Scientist: The target is an ErfK/YbiS/YcfS/YnhG family protein from Actinomycetes: MKASQTGYRLVVARKDHRLRVYDKQAVVLDEPTAVGTGDTPTPGGKFYLTELLQPRNPAGAYGPYAFGLSGFSTTLESFEGRAPVIGIHGTNQPNLLGQDVSHGCIRVSNDVITRLARLLPLGTPVEIVA

The starting binder is a nanobody, numbered sequentially: QVQLVESGGGLVQAGGSLRLSCAASGSNYSKKKDGWYRQAPGKQRELVAVIKSGGLAFYADSVEGRSTISSDNAKNTVYLQLSSLKPEDTAVYYCNATYTHPGFPDFDAVYWGQGTQVTVSS

Modelled complex:
């Protein structure tokens, strides 16, 4: 697979509950998120988009699309000696955006995840900050 | 990982024809469907055609009667034949493929190609 030659990168700011897409230096998307609870936090660090998934029920908890993230996380809530799997996906509870409510995944509105699914190639870097 | 590469775009006069190809390589997940989409400048990406693994095809109204989607499973390649081309067909054409994901039973894996430019002159 050819690595992304675009200038796109994702930045998730957990305290602000924002997901931003940069095209080089320009912010081309800035939208609210839900992130993990204090007990099941969304881990910080540097990741990249590895898979684009389409849930068979787009009205369900994941919405119409989900991205998988790759990279190692040092979260306290790892899966029995395996690195946790973290995703960015839609939601059937958009009223919870802006809150710390997930089990670690990053949620955005369904319109936003659909735009991301059509905009971002796999391999796009993702940085998750406080 | 599946990689999709489009080819066959270019400059063509109105009334002409083109065949776009989408070659897949990589993972051997079970294929569910292939699609072609297009995006004109300043517009959103729109569906052109889709073919399901059983051969059933669907077309957007804007290209019905002027397009044919087909697949060659031996070559892992999907084609879009466009005919009676109009300037309004000018766009970047993207292929898309959807596979059953073996590890996540409620999800399909989705891949996009990089796009190939089609320009239809008057």
């Amino acid at each position: 697979m050819k690595a992304s030659q675009t200038g796109y990168r994702l930045v998730v700011a957990r305290k602000d509950h924002r997901l931003r897409v940069y095209d080089k230096q320009a912010v081309v998307l800035d939208e609210p998120t839900a992130v993990g609870t204090g007990d099941t936090p969304t881990p910080g660090g540097k990741f990249y988009l590895t898979e684009l998934l389409q849930p068979r029920n787009p009205a369900g908890a994941y919405g119409p699309y989900a991205f998988g993230l790759s990279g190692f996380s040092t979260t306290l809530e790892s899966f029995e000696g395996r690195a946790p799997v973290i995703g960015i996906h839609g939601t059937n509870q958009p009223n919870l955006l802006g809150q710390d409510v997930s089990h670690g995944c990053i949620r955005v509105s369904n319109d936003v995840i659909t735009r991301l699914a059509r905009l971002l190639p796999l391999g796009t870097p993702v940085e998750i900050v406080a | 990982q599946v990689q999709l590469v489009e080819s066959g775009g270019g400059l063509v006069q109105a009334g002409g024809s083109l065949r776009l190809s989408c070659a897949a390589s990589g993972s051997n997940y079970s294929k569910k469907k292939d699609g072609w989409y297009r995006q004109a400048p300043g517009k959103q990406r729109e569906l052109v055609a889709v073919i399901k693994s059983g051969g059933l095809a669907f077309y957007a109204d804007s290209v019905e009667g002027r397009s044919t989607i087909s697949s060659d499973n031996a070559k892992n390649t999907v084609y879009l034949q466009l005919s009676s081309l109009k300037p309004e067909d000018t766009a970047v054409y993207y292929c898309n493929a959807t596979y059953t994901h073996p590890g996540f039973p409620d999800f399909d894996a989705v891949y996009w190609g990089q796009g190939t430019q089609v320009t239809v002159s008057s």

Nothing here is measured in a lab; structures and outcomes alike are computed predictions.

Might you tell me whether p.Phe107Met with p.Tyr111Ile makes a weaker binder?

Colleague: Yes, it is predicted to be weaker. In the binder's CDR3 loop, Met107 still meets target Leu53, Pro55 and Tyr62, but position 111 loses target Leu122 and the binder shifts. Either substitution could be responsible. The starting design remains the template, the best so far, on which each candidate is built.

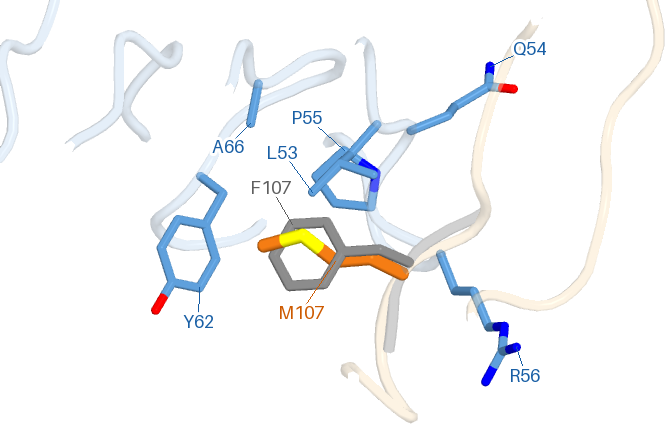
Binder p.Phe107Met, old side chain gray and new orange, with target Leu53, Pro55 and Tyr62 in blue. Here and below, any dashes link polar atoms that lie close in one sampled model; the description keeps to bonds found in a majority of the models.

Scientist: Can I order p.Val110Trp without worrying about losing binding?

Colleague: No, predicted binding drops sharply. Binder Val110 pairs its backbone with target Leu52 and rests against Leu52 and Gln54. With tryptophan, no reliable bound arrangement emerges, suggesting too little room for its rings.

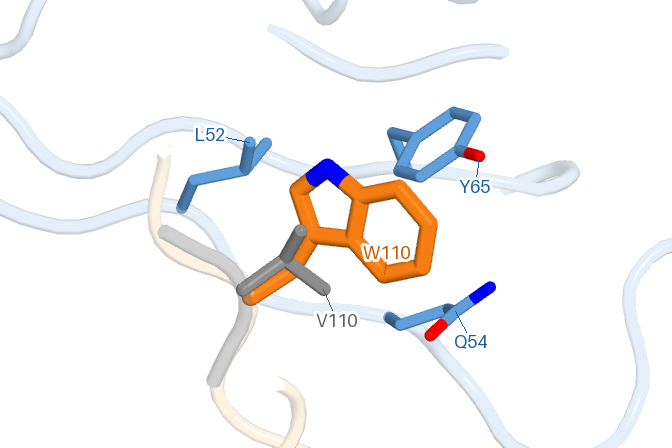
Binder p.Val110Trp with target Leu52, Gln54 and Tyr65.

Scientist: I'm thinking about p.Phe104Arg with p.Val110His. Worth it?

Colleague: Probably not; binding is predicted to fall steeply. Binder Phe104 only grazes target Leu53, whereas Val110 sits against target Leu52. The candidate cannot be placed confidently, so disruption at 110 is plausible but unproven.

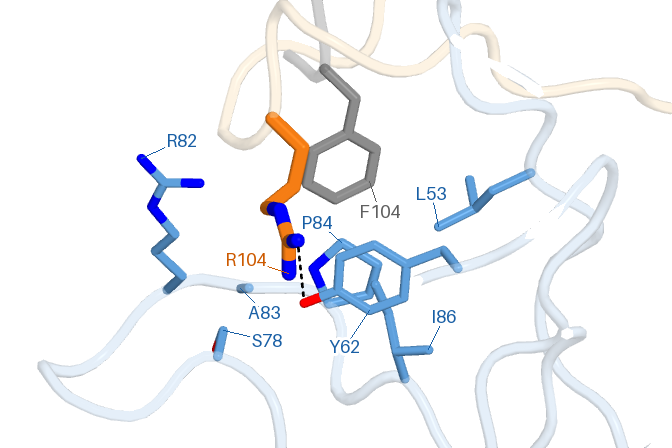
Binder p.Phe104Arg with target Leu53, Arg82 and Pro84.

Scientist: Does p.Lys33Ser with p.Asp108Tyr weaken the binder?

Colleague: It is predicted to be stronger, in fact, and becomes the template. Binder position 108 trades a salt bridge to target Arg56 for a hydrogen bond and packing against Gln54 and Arg56, keeping its backbone bond to Gln54. An aromatic ring can lie along such long polar side chains.

The binder also shifts: its framework Gln44 meets target Arg115, its Arg45 and Trp112 meet target Arg118, and its Lys32 escapes the like charge of target Arg56. Binder position 33 makes no lasting contact, though it could contribute indirectly.

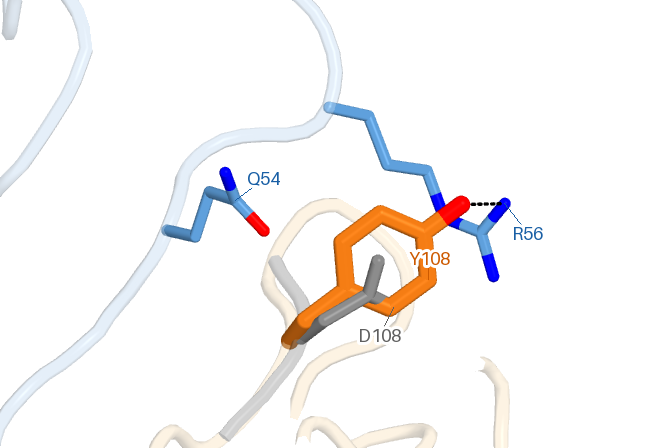
Binder p.Asp108Tyr with target Gln54 and Arg56.

Scientist: Can I order p.Phe104Pro with p.Asp106Ser without losing binding?

Colleague: No, a large drop is expected. Binder Phe104 now lies against target Arg82, Ala83 and Pro84, and proline abandons that patch. Binder Ser106 keeps the backbone bond to target Arg56, but Tyr108 loses its hydrogen bond there.

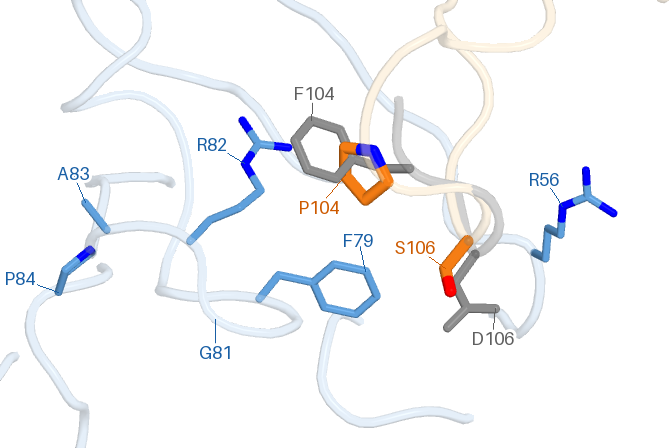
Binder p.Phe104Pro and p.Asp106Ser with target Arg56, Arg82, Ala83 and Pro84.

Scientist: Is p.Ala109Leu worth trying?

Colleague: Probably, yes. A gain in binding is predicted, making this the template. Alanine brushes target Leu52 and Leu53; leucine also reaches Glu51, still lightly. Binder Phe107 gains target Ala83, so the benefit may come from seating the loop better.

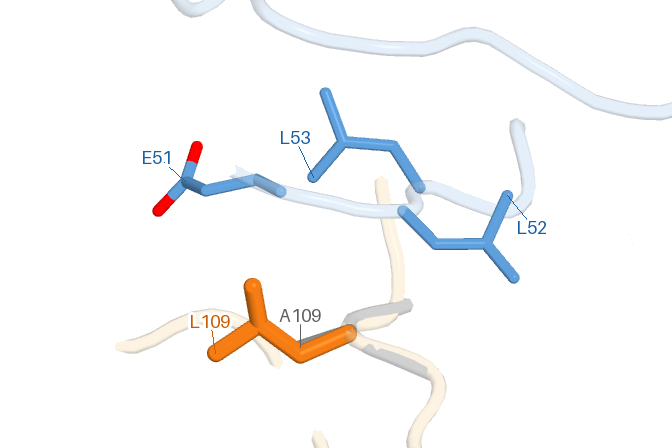
Binder p.Ala109Leu with target Glu51, Leu52 and Leu53.

Scientist: Would p.Phe104Ser, p.Pro105Phe, p.Tyr108Phe and p.Val110Thr together make a weaker binder?

Colleague: Yes, much weaker in the prediction. Binder Ser104 retains only Pro84 of its target patch, and Phe108, lacking a hydroxyl, loses the hydrogen bond to target Arg56. New contacts, including binder Thr110's hydrogen bond to target Gln54, apparently cannot compensate.

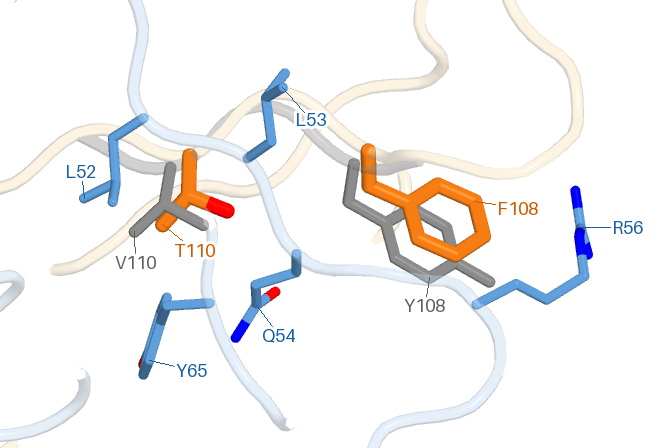
Binder p.Tyr108Phe and p.Val110Thr with target Leu52, Gln54 and Arg56.

Scientist: Is p.Phe107Ser with p.Tyr111Arg safe to order?

Colleague: No, predicted binding plunges. Binder Phe107 touches target Leu53, Pro55, Tyr62, Ala83, Pro84 and Ile86; serine keeps only Leu53. Binder Phe104 also leaves its patch. Arg111 on the binder gains a salt bridge to target Glu51, seemingly a poor exchange for that hydrophobic packing.

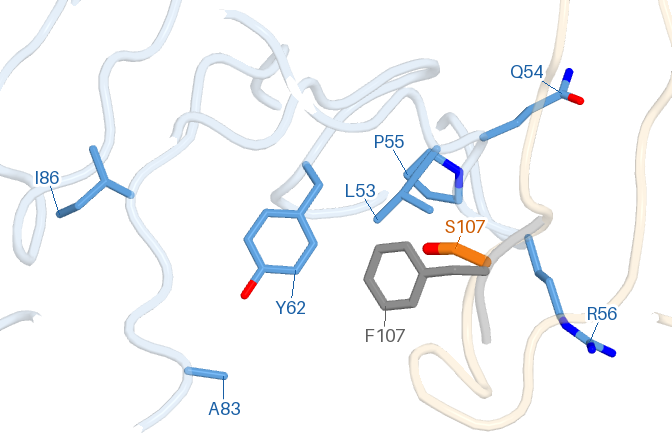
Binder p.Phe107Ser with target Leu53, Pro55, Tyr62 and Ile86.

Scientist: How about p.Asn28Thr, p.Lys32Tyr, p.Asp34Ser and p.Thr98Ala? Worth it?

Colleague: Probably, yes. Predicted binding improves, and all four enter the template. Before and after, binder positions 28 and 34 make no stable contact, while 32 and 98 skim target Gln54. Binder Leu109 gains packing against target Leu53, but the contacts hardly explain the gain.

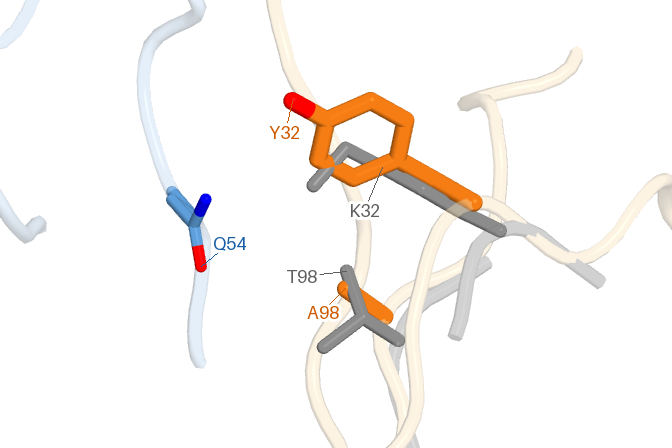
Binder p.Lys32Tyr and p.Thr98Ala with target Gln54.

Scientist: I wonder whether p.Leu109Trp with p.Val110Tyr weakens binding.

Colleague: Yes, greatly, by prediction. In the template, these positions fit against the target strand from Glu51 to Gln54. Enlarging both leaves no convincing complex, perhaps through crowding.

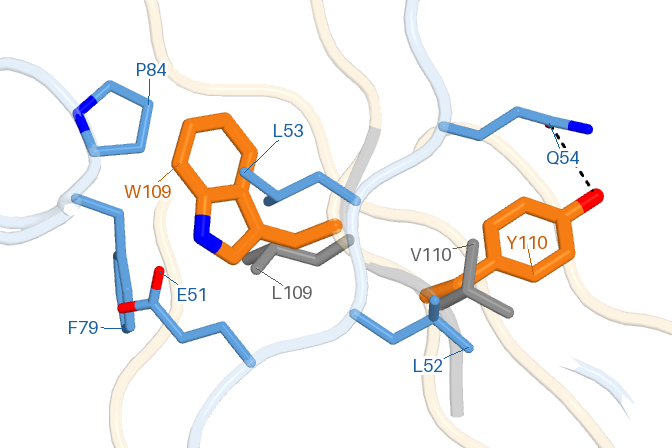
Binder p.Leu109Trp and p.Val110Tyr with target Glu51 through Gln54.

Scientist: Can I order p.Pro105Ser without worry?

Colleague: Yes, predicted binding holds about steady, though the template keeps proline. Both residues bond to target Arg56 through their backbone, which probably explains the tolerance.

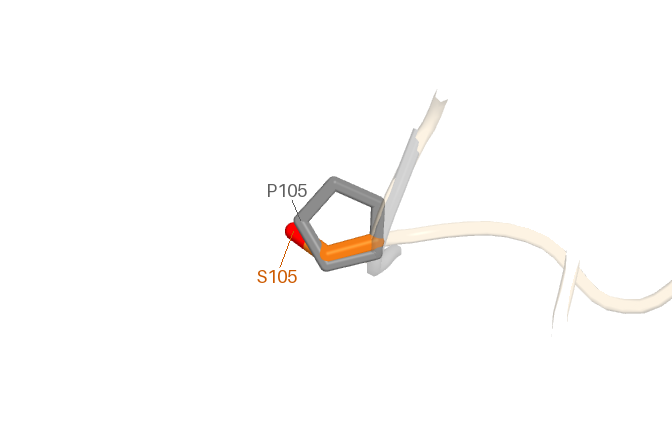
Binder p.Pro105Ser, with no target residue close enough to draw.

Scientist: I'm considering p.Leu109Phe. Worth it?

Colleague: Probably not; binding is predicted to fall. Phenylalanine still meets target Glu51 and Leu53, but binder Phe107 loses target Pro84 and binder Val110 loses target Gln54. The ring may nudge its neighbours out of place.

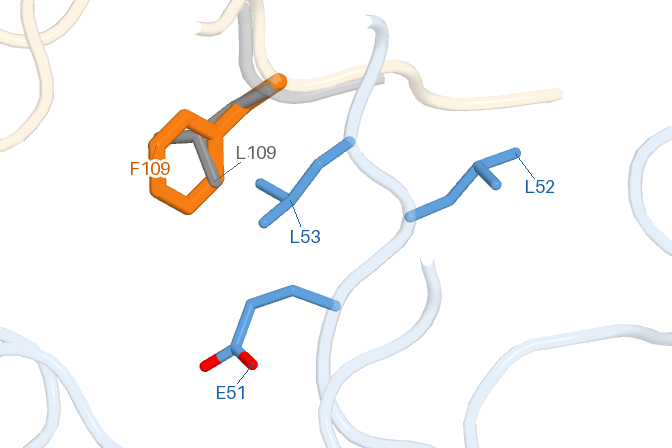
Binder p.Leu109Phe with target Glu51, Leu52 and Leu53.

Scientist: Does p.Ala57Pro make a weaker binder?

Colleague: Not weaker, just about equivalent in the prediction, so the template stands. Neither residue at this CDR2 position holds a contact with the target.

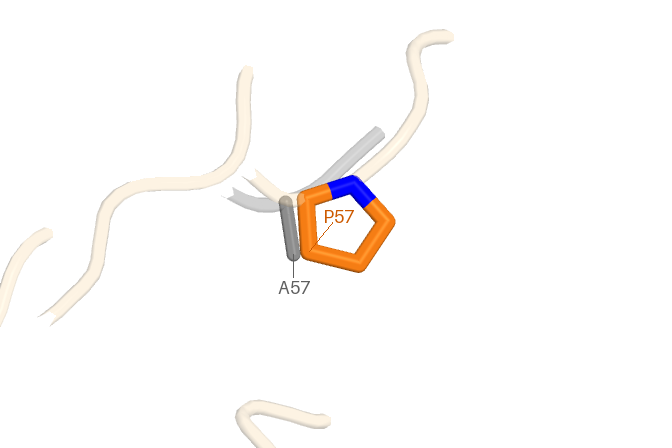
Binder p.Ala57Pro, with no target residue near enough to show.

Scientist: Could I order p.Pro105Glu, p.Asp106Ala, p.Tyr108Asn and p.Val110Thr together and keep binding?

Colleague: No, a severe loss is predicted. These binder positions normally make backbone bonds to target Arg56, Gln54 and Leu52, and the candidate has no dependable placement. Losing the tyrosine's packing may matter, but no substitution is isolated.

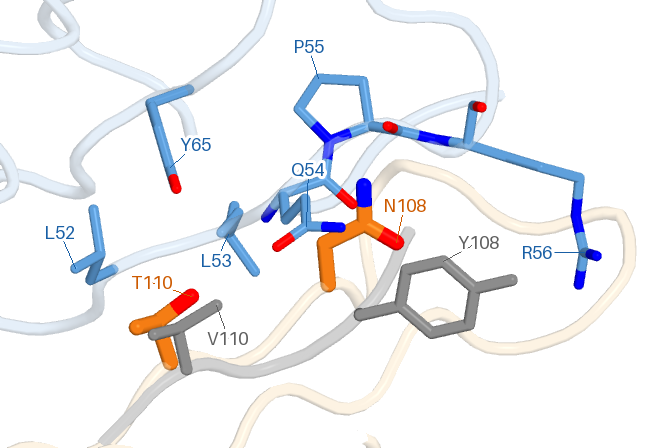
Binder p.Tyr108Asn and p.Val110Thr, laid onto the template's pose, with target Leu52, Gln54 and Arg56.

Scientist: Is p.Phe104Lys with p.Phe107Val worthwhile?

Colleague: Probably not; predicted binding falls a long way. The binder's two rings cover target Arg82 through Pro84, plus Pro55, Tyr62 and Ile86. Without them its position is uncertain, suggesting that they anchor the loop.

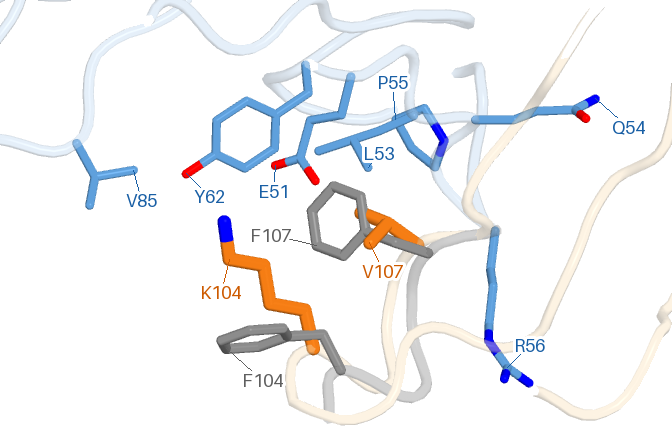
Binder p.Phe104Lys and p.Phe107Val with target Leu53, Pro55 and Tyr62.

Scientist: Might p.His101Lys, p.Phe104Tyr, p.Tyr108His and p.Leu109Tyr together weaken the binder?

Colleague: Yes, it is predicted to be far weaker. Binder Lys101 gains a salt bridge to target Glu51, but Tyr104 leaves the target loop and His108 keeps only its backbone bond to target Gln54. The binder shifts, losing some framework packing against target Arg115 and Arg118.

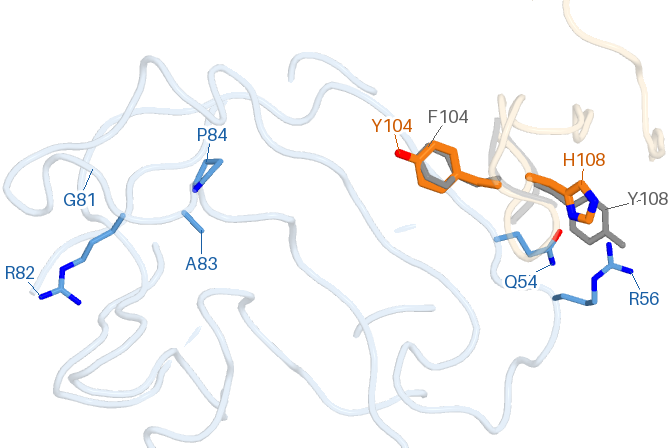
Binder p.Phe104Tyr and p.Tyr108His with target Gln54, Arg56, Arg82 and Pro84.

Scientist: Can I order p.Tyr32Ser with p.Leu109His without sacrificing binding?

Colleague: No, binding is expected to drop. Binder His109 keeps its packing and adds a hydrogen bond to target Glu51, while position 32 loses its light touch on target Gln54. Binder Phe104 and Phe107 lose target Arg82 and Pro84 respectively, which may outweigh the new bond.

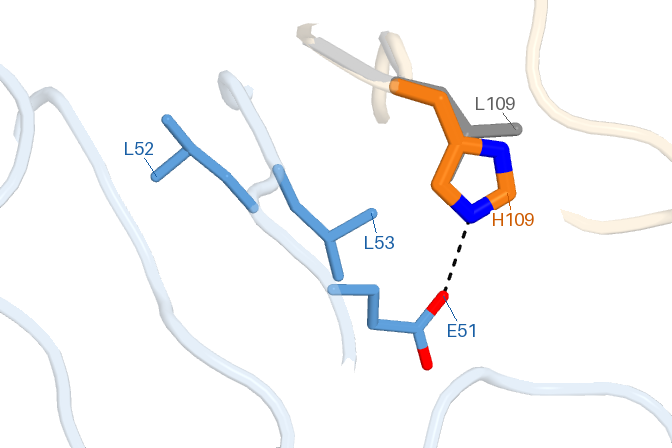
Binder p.Leu109His with target Glu51, Leu52 and Leu53.

Scientist: I'm thinking about p.Pro105Ala, p.Tyr108Leu, p.Leu109Ile and p.Val110Ile. Worth it?

Colleague: Probably not; weaker binding is predicted. The backbone bonds survive, but binder Leu108 loses target Arg56, and Ile109 only grazes the target strand. A new hydrogen bond from binder Thr100 to target Arg56 seems insufficient to make up for that.

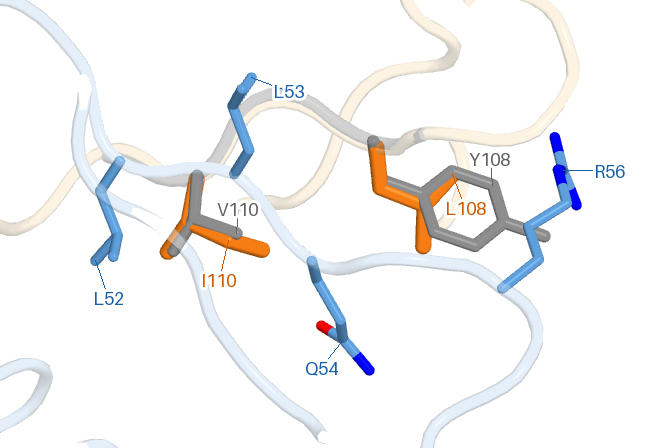
Binder p.Tyr108Leu and p.Val110Ile with target Leu52, Gln54 and Arg56.

Scientist: Which design comes out best?

Colleague: The template carrying p.Asn28Thr, p.Lys32Tyr, p.Lys33Ser, p.Asp34Ser, p.Thr98Ala, p.Asp108Tyr and p.Ala109Leu. It has a confidently modelled interface and is predicted to bind far better than the start: QVQLVESGGGLVQAGGSLRLSCAASGSTYSKYSSGWYRQAPGKQRELVAVIKSGGLAFYADSVEGRSTISSDNAKNTVYLQLSSLKPEDTAVYYCNAAYTHPGFPDFYLVYWGQGTQVTVSS

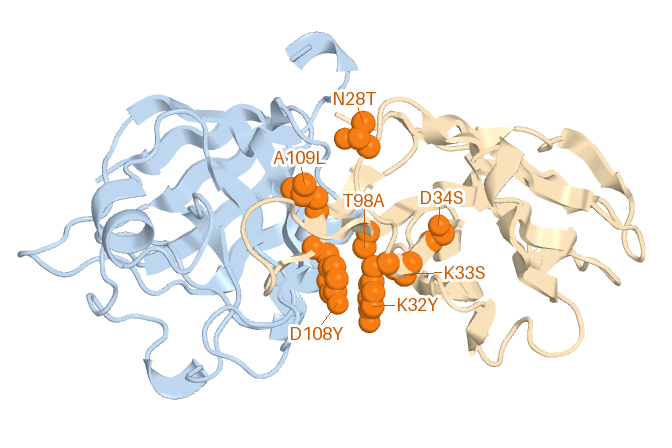
The final complex, target pale blue and binder pale orange, with side chains that differ from the start as orange spheres.

Scientist: So what does this target want from a binder?

Colleague: The predictions favor a CDR3 whose backbone at 106, 108 and 110 pairs with target Arg56, Gln54 and Leu52. Around that, they favor phenylalanine at binder 104 against target Arg82 through Pro84, phenylalanine at 107 on the hydrophobic patch around target Pro55 and Tyr62, and tyrosine at 108 to pack against and hydrogen bond with target Arg56. Moderate aliphatic side chains, binder Leu109 and Val110, suit the target strand. Framework Tyr37, Gln44, Arg45 and Trp112 add contacts with the target helix bearing Arg115 and Arg118, while binder 105 tolerates serine.

They disfavor bulky rings at binder 109 or 110, and giving up aromatic packing for a salt bridge or hydrogen bond to target Glu51, although much of that evidence comes from combined substitutions.